Minibinder design against a Treponema nucleotidyltransferase domain protein

Target sequence: MPPLAFSWYHKAMITEEIKRITEKIKEALDPERIYLFGSYARNEETEKSDYDFYVVVDEEKGNPLLLCDKAYSAIFDIQEKPCDVIVNHKSKFDIRKYRPTLEKTVANEGVLLYEKRS

Starting binder: DALERAFDRIARLVRSRGPKGEEIFSLIQELIRLVLDPDVSDEEIEAFKEKVRERFQELYGGNKDAEDAFLKIEFYLDMLRDAVEQ

Modelled complex:
Amino acid sequence: MPPLAFSWYHKAMITEEIKRITEKIKEALDPERIYLFGSYARNEETEKSDYDFYVVVDEEKGNPLLLCDKAYSAIFDIQEKPCDVIVNHKSKFDIRKYRPTLEKTVANEGVLLYEKRS
Amino acid sequence: DALERAFDRIARLVRSRGPKGEEIFSLIQELIRLVLDPDVSDEEIEAFKEKVRERFQELYGGNKDAEDAFLKIEFYLDMLRDAVEQ
């Protein structure tokens, strides 16, 4: 499996719809990071595959479930495919990625779509 | 809304066929019951999660979409547990 640093690998997985959704989530949630995961991140998608996004937010942004609702509202009018949007705090992501969790899968297989500069 | 989506995906996977689907669905229902019970310890929940994960691998191992769905279910169960403990 080629390293994630190869640009052709990243370009093959990222559609225009993924880019548009990423920008809407970025605008709505002001996140620290956005990952693509699931079949699209693994290059195993079919036409029926859903998009899977994991959004890492700072704790000051508030309750992840409410932020998830906000993200769904932000993409409702532009999404063409079903999307799952998962939101959690950076502190939780940083701990959970070392355990057998969704975050471990995101850390190991996810494609970083956006990262806030500090 | 996010929990409804995860539940709908679980329901679809469980309904695909027969007793195998019913077994994993019943295990997930029991997990939910344990997660929502403030008298159940975190250690008991983690032990049961491990048993469910092992059975899930026996039934659905290699099905990456099902594996992703199960991880999402566990994510939301962990969030529910955090809410119970507050």

The structures and binding effects described here are all computed predictions, not measurements.

Trial 1. The starting binder, the first baseline, receives Ala2Asn, Glu46Gln and Tyr76Phe. Tyr76 rests against target Leu65 and Ile86, while the other two have no stable contact. The variant's affinity is estimated to be close to the baseline's, and the swaps are dropped. Asn2 hydrogen-bonds to target Asn63, Gln46 stays free, and Phe76 keeps both hydrophobic partners, suggesting that the tyrosine hydroxyl is dispensable.

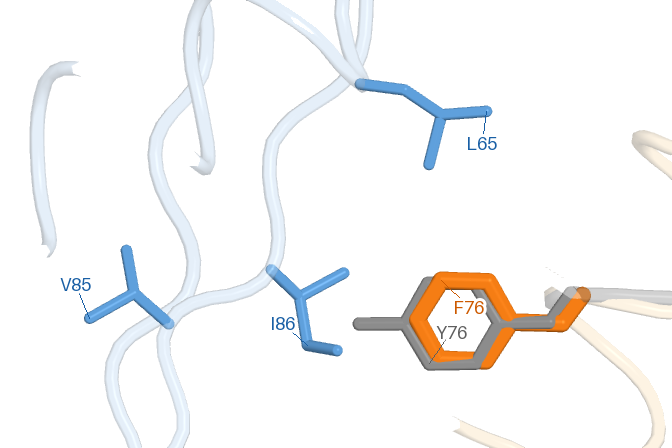
Tyr76Phe beside target Leu65, Val85 and Ile86, with the old side chain gray, the new one orange and target residues blue. Only one of the repeated predictions is pictured each time, with dashes for its possible hydrogen bonds; some don't hold up in repeat predictions, and the text doesn't count them.

Trial 2. The swaps are Arg53Phe and Lys64Glu. Arg53 grazes target Pro100, and Lys64 lies against target Arg42. For binding, the pair is predicted to be neutral, and the baseline stays. Phe53 has no partner. Glu64 still lies against Arg42 but is near the negative target Glu109, so reversing the charge may trade one repulsion for another.

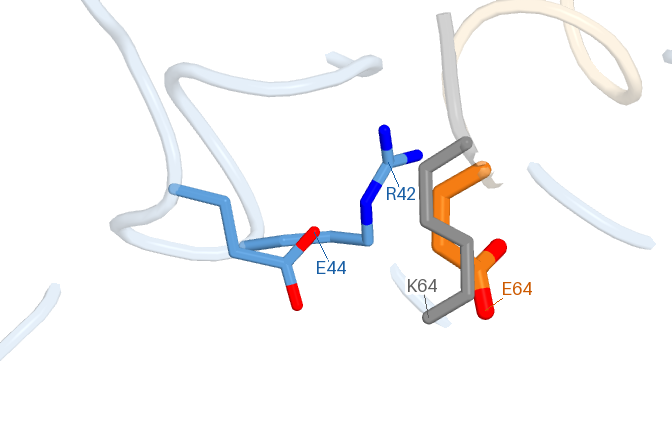
Lys64Glu with target Arg42 and Glu44.

Trial 3. Leu71Gln and Phe75Gln alter helix 4. Leu71 touches target Thr101 and Leu102, and Phe75 covers target Ile86, Asn88, Leu102 and Glu103. As far as modelled binding goes, the pair is detrimental and is discarded. Gln71 hydrogen-bonds to target Thr105, and Gln75 to target Arg96 and Glu103. Both still touch Leu102, but the new bonds may not repay the loss of nonpolar surface around it.

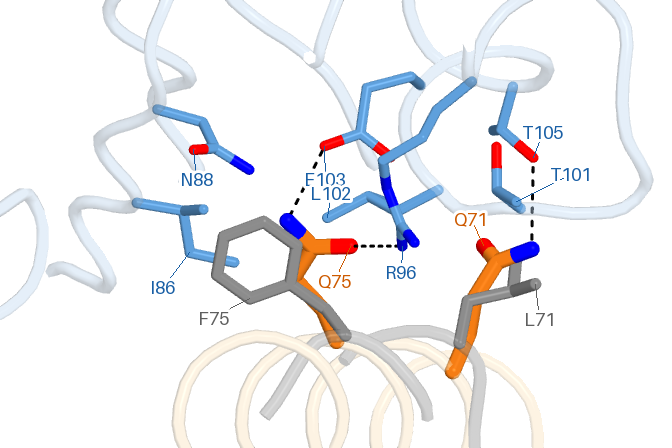
Phe75Gln and Leu71Gln among target Ile86, Asn88, Arg96, Thr101, Leu102, Glu103 and Thr105.

Trial 4. Helix 1 receives Ala2Leu, Arg5Ile and Ser16Arg. Only Arg5 has a stable partner, target Tyr72. Taken together, the swaps appear to favor predicted binding, and they enter the baseline. Leu2 meets target Asn63, Leu65 and Leu66, and Ile5 meets target Leu65 and Asp69. Arg16 forms a salt bridge with target Asp50 and touches target Pro82. Covering the target's leucines and pairing its aspartate could both help.

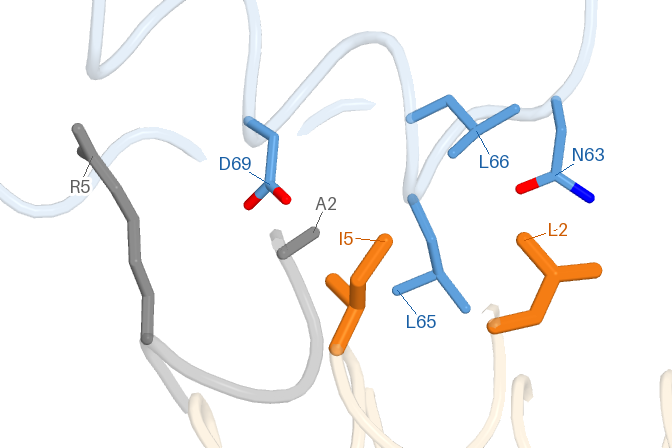
Arg5Ile and Ala2Leu near target Asn63, Leu65, Leu66 and Asp69, with the old binder laid onto the new pose.

Trial 5. The swaps are Phe75Asn and Met79Gln. Phe75 covers the target patch around Ile86 and Asn88, and Met79 touches target Pro64 and Leu65. The variant is modelled as an improved binder and becomes the baseline. Both new amides hydrogen-bond to target Asn88, and Gln79 also bonds to the backbone of target Val87. They still touch Ile86 and Leu65 respectively, so they probably satisfy this strand's polar groups while keeping some packing.

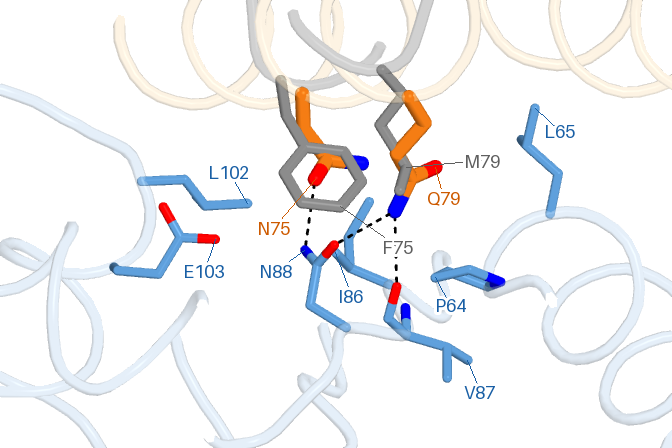
Phe75Asn and Met79Gln with target Pro64, Leu65, Ile86, Val87, Asn88, Leu102 and Glu103.

Trial 6. The swaps are Asp1Thr, Ile5Ala and Arg9Leu. Asp1 brushes target Leu66, and Ile5 contacts target Leu65 and Asp69. Arg9 hydrogen-bonds to target Tyr72 and pairs with target Asp84. Affinity is estimated to be lower than the baseline's, so none is kept. Thr1 is free, Ala5 only skims the target leucines, and Leu9 lies against target Cys68 and Tyr72. Thinner packing at 5 and lost polar bonds at 9 are both plausible costs.

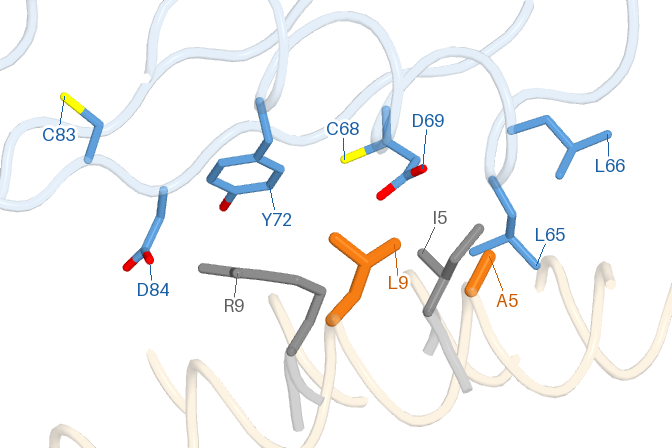
Arg9Leu and Ile5Ala near target Leu65, Leu66, Cys68, Asp69, Tyr72 and Asp84.

Trial 7. Ala6Met and Gln79Leu change residues that both touch target Leu65, with Gln79 also bonding to target Val87 and Asn88. For binding, the pair is predicted to be strongly detrimental and is rejected. Met6 holds no contact. Leu79 touches target Pro64 and Leu65, but its side chain cannot hydrogen-bond, which may leave the strand's polar groups unsatisfied.

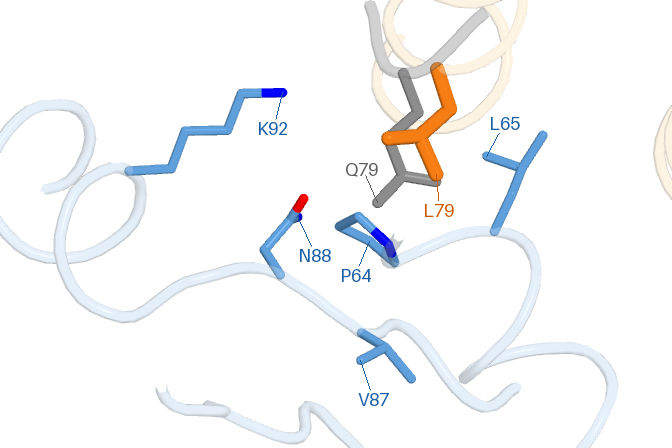
Gln79Leu with target Pro64, Leu65, Val87, Asn88 and Lys92.

Trial 8. The swaps are Leu13Ser and Leu71Ile. Leu13 grazes target Asp84, and Leu71 sits against target Thr101 and Leu102. As far as computed binding goes, the pair is very damaging, and the baseline stands. Ser13 loses its contact, while Ile71 keeps both partners. Elsewhere, binder Arg12 and Asp65 lose salt bridges, and binder Lys72 leaves Leu102. The contacts at the swapped positions do not explain so large a drop.

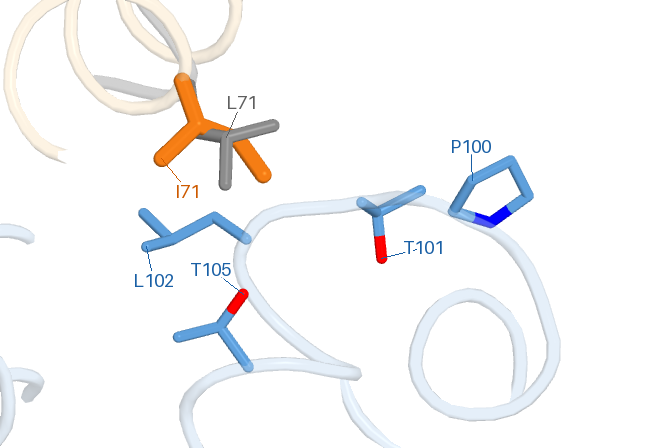
Leu71Ile with target Pro100, Thr101, Leu102 and Thr105.

Trial 9. Ile5Val shortens a side chain touching target Leu65 and Asp69, and Gln79His replaces the amide bonded to target Val87 and Asn88. Together they appear to disfavor predicted binding and are dropped. Val5 no longer reaches Leu65. His79 keeps a hydrogen bond to Asn88 but lacks the one to the Val87 backbone. Either loss could matter.

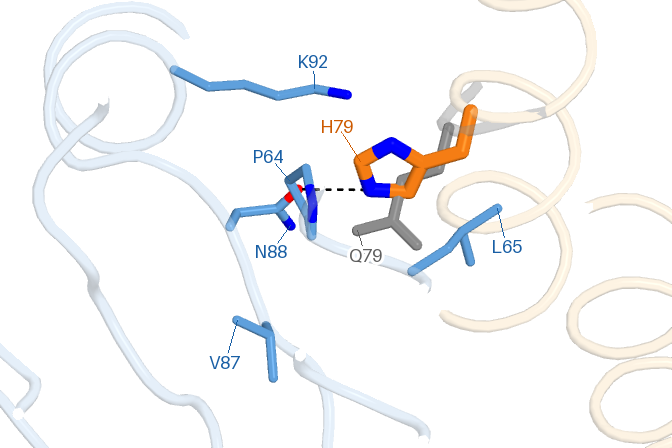
Gln79His with target Pro64, Leu65, Val87, Asn88 and Lys92.

Trial 10. The swaps are Ile5Asn and Arg16Tyr. Ile5 contacts target Leu65 and Asp69, while Arg16 pairs with target Asp50 and bonds to the backbone of target Lys48. The variant is modelled as a compromised binder and is set aside. Asn5 hydrogen-bonds to Asp69 but leaves Leu65, and Tyr16 finds no partner. The new bond seems a poor exchange for hydrophobic packing and a salt bridge.

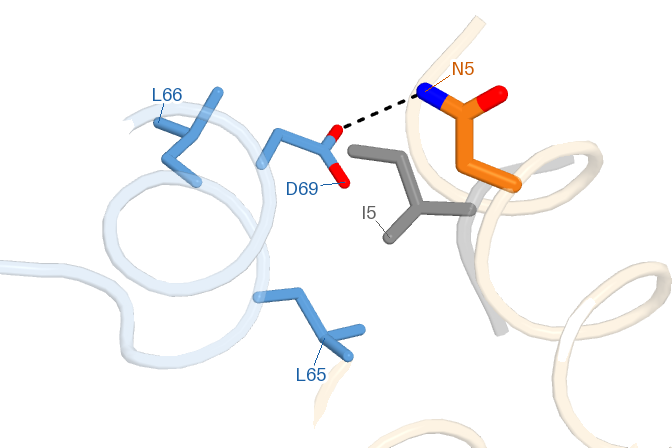
Ile5Asn with target Leu65, Leu66 and Asp69.

Trial 11. Arg9Val and Asp65Tyr replace charged residues. Arg9 engages target Tyr72 and Asp84, and Asp65 pairs with target Arg42. The estimated affinity is below the baseline's, and neither swap is kept. Val9 retains only packing against Tyr72. Tyr65 touches target Ser39 and hydrogen-bonds to target Ser49 and the backbone of target Glu44, which probably fails to offset the lost charge pairing.

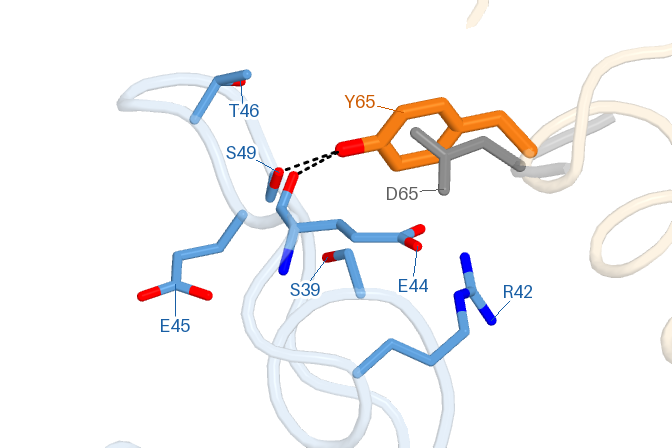
Asp65Tyr near target Ser39, Arg42, Glu44 and Ser49.

Trial 12. The swaps are Leu13Ile and Tyr76Leu. Leu13 grazes target Asp84, and Tyr76 rests against target Leu65 and Ile86. For binding, the pair is predicted to be beneficial, and it joins the baseline. Ile13 still just brushes Asp84, and Leu76 keeps only Ile86. These contacts do not explain the gain, though the binder may seat differently: its Arg53 now bonds to the backbone of target Pro100, and its Glu74 pairs with target Arg96.

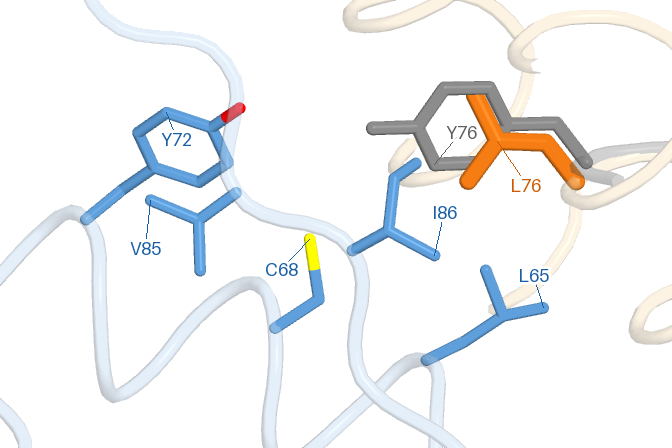
Tyr76Leu with target Leu65, Cys68, Tyr72, Val85 and Ile86.

Trial 13. The swaps are Arg16Met, Glu46Asp and Lys64Phe. The old residues form salt bridges with target Asp50, Arg99 and Glu109, respectively. As far as modelled binding goes, the set is severely detrimental and is discarded. Met16 and Asp46 have no partners, and Phe64 only skims target Arg42 and Glu44. The lost bridges probably contribute, as may binder Leu2 coming away from the target's leucines.

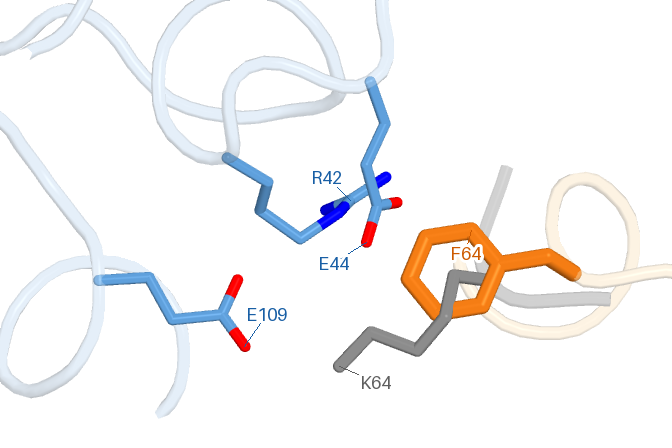
Lys64Phe with target Arg42, Glu44 and Glu109.

Trial 14. Arg12Ser and Glu43Ala change residues with no lasting target contact in this baseline. Together they appear neutral for predicted binding, and the baseline is unchanged. Neither new residue engages the target, which probably explains the tolerance.

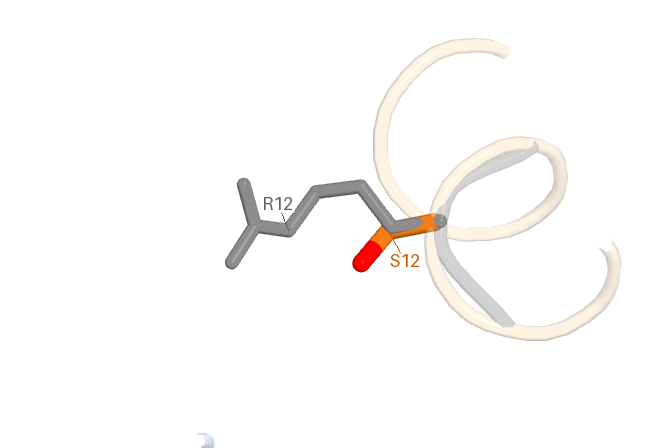
Arg12Ser, with no target residue close enough to draw.

Trial 15. The swaps are Ile5Ala, Lys64Phe and Gln79Met. Ile5 touches target Leu65, Leu66 and Asp69, Lys64 pairs with target Glu109, and Gln79 bonds to target Val87 and Asn88. The variant is modelled as a badly compromised binder and is rejected. Ala5 only grazes Leu65, Phe64 lies against target Glu44, and Met79 touches target Pro64 and Leu65 without hydrogen bonds. Losses of packing, charge pairing and hydrogen bonding likely add up.

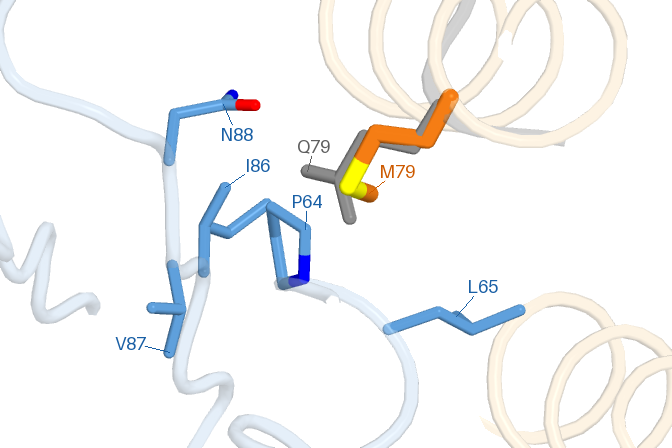
Gln79Met with target Pro64, Leu65, Ile86, Val87 and Asn88.

Trial 16. The swaps are Asp8Asn, Arg16Lys and Lys64Arg. Asp8 is free, Arg16 engages target Asp50 and Pro82, and Lys64 pairs with target Glu109 beside target Arg42. Affinity is estimated to be close to the baseline's, and the swaps are not adopted. Asn8 stays free and both salt bridges survive, although Lys16 leaves Pro82. Either basic side chain seems to serve at these positions.

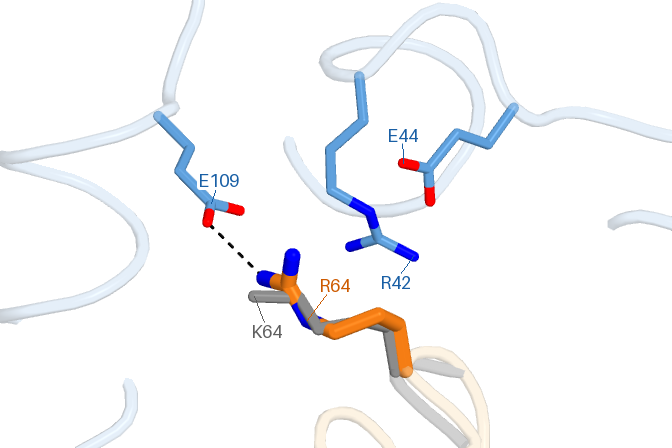
Lys64Arg with target Arg42, Glu44 and Glu109.

Trial 17. Arg16His and Arg53Met replace arginines, the first engaging target Asp50 and Pro82, the second the backbone of target Pro100. For binding, the pair is predicted to be detrimental and is dropped. Met53 loses its contact, and His16 keeps only Pro82. Histidine is shorter and mostly uncharged, which probably explains the missing Asp50 bridge.

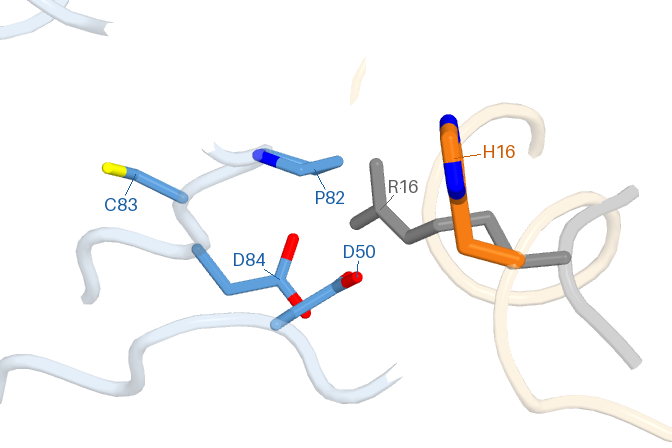
Arg16His with target Asp50, Pro82, Cys83 and Asp84.

The best design comes from trial 12 and carries Ala2Leu, Arg5Ile, Leu13Ile, Ser16Arg, Phe75Asn, Tyr76Leu and Met79Gln. It is predicted to bind far better than the starting binder, through a confidently modelled interface.

Final binder: DLLEIAFDRIARIVRRRGPKGEEIFSLIQELIRLVLDPDVSDEEIEAFKEKVRERFQELYGGNKDAEDAFLKIENLLDQLRDAVEQ

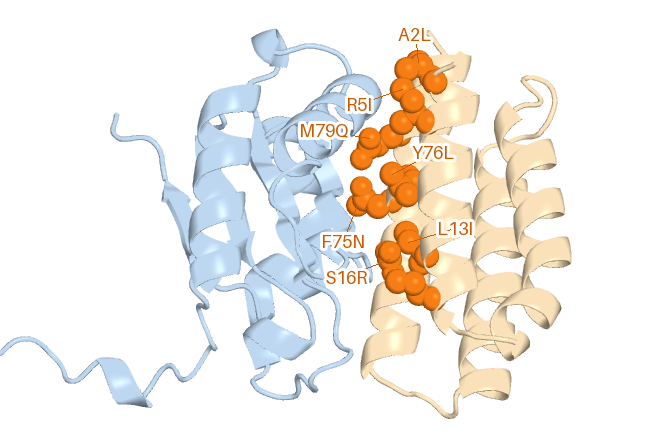
The final complex, with the target pale blue, the binder pale orange and side chains that differ from the start as orange spheres.

Every trial combines swaps, so preferences at single positions are inferences. The predictions favor hydrophobic cover of target Leu65 and Leu66 by binder Leu2 and Ile5, with Ala6 alongside. They also favor binder Leu71 against target Thr101 and Leu102, Leu76 against target Ile86, and isoleucine at 13. At the target strand bearing Val87 and Asn88, they favor amides, namely binder Asn75 and Gln79.

Around these, the favored designs match charges. Binder position 16 takes arginine or lysine for target Asp50, binder Asp65 and Asp68 pair with target Arg42, and binder Arg9 rests against target Tyr72. Binder Lys72 bridges to target Asp52 and Asp84, and binder Glu74, Asp78 and Asp82 meet target Arg96 and Lys92, although Asp68 and these four are never varied.

The predictions argue against smaller or polar replacements for Ile5, uncharged residues at 16, aliphatic ones at 9, and leucine, methionine or histidine at 79. Serine at 13, glutamine or isoleucine at 71 and phenylalanine at 64 also appear only in variants predicted to bind more weakly.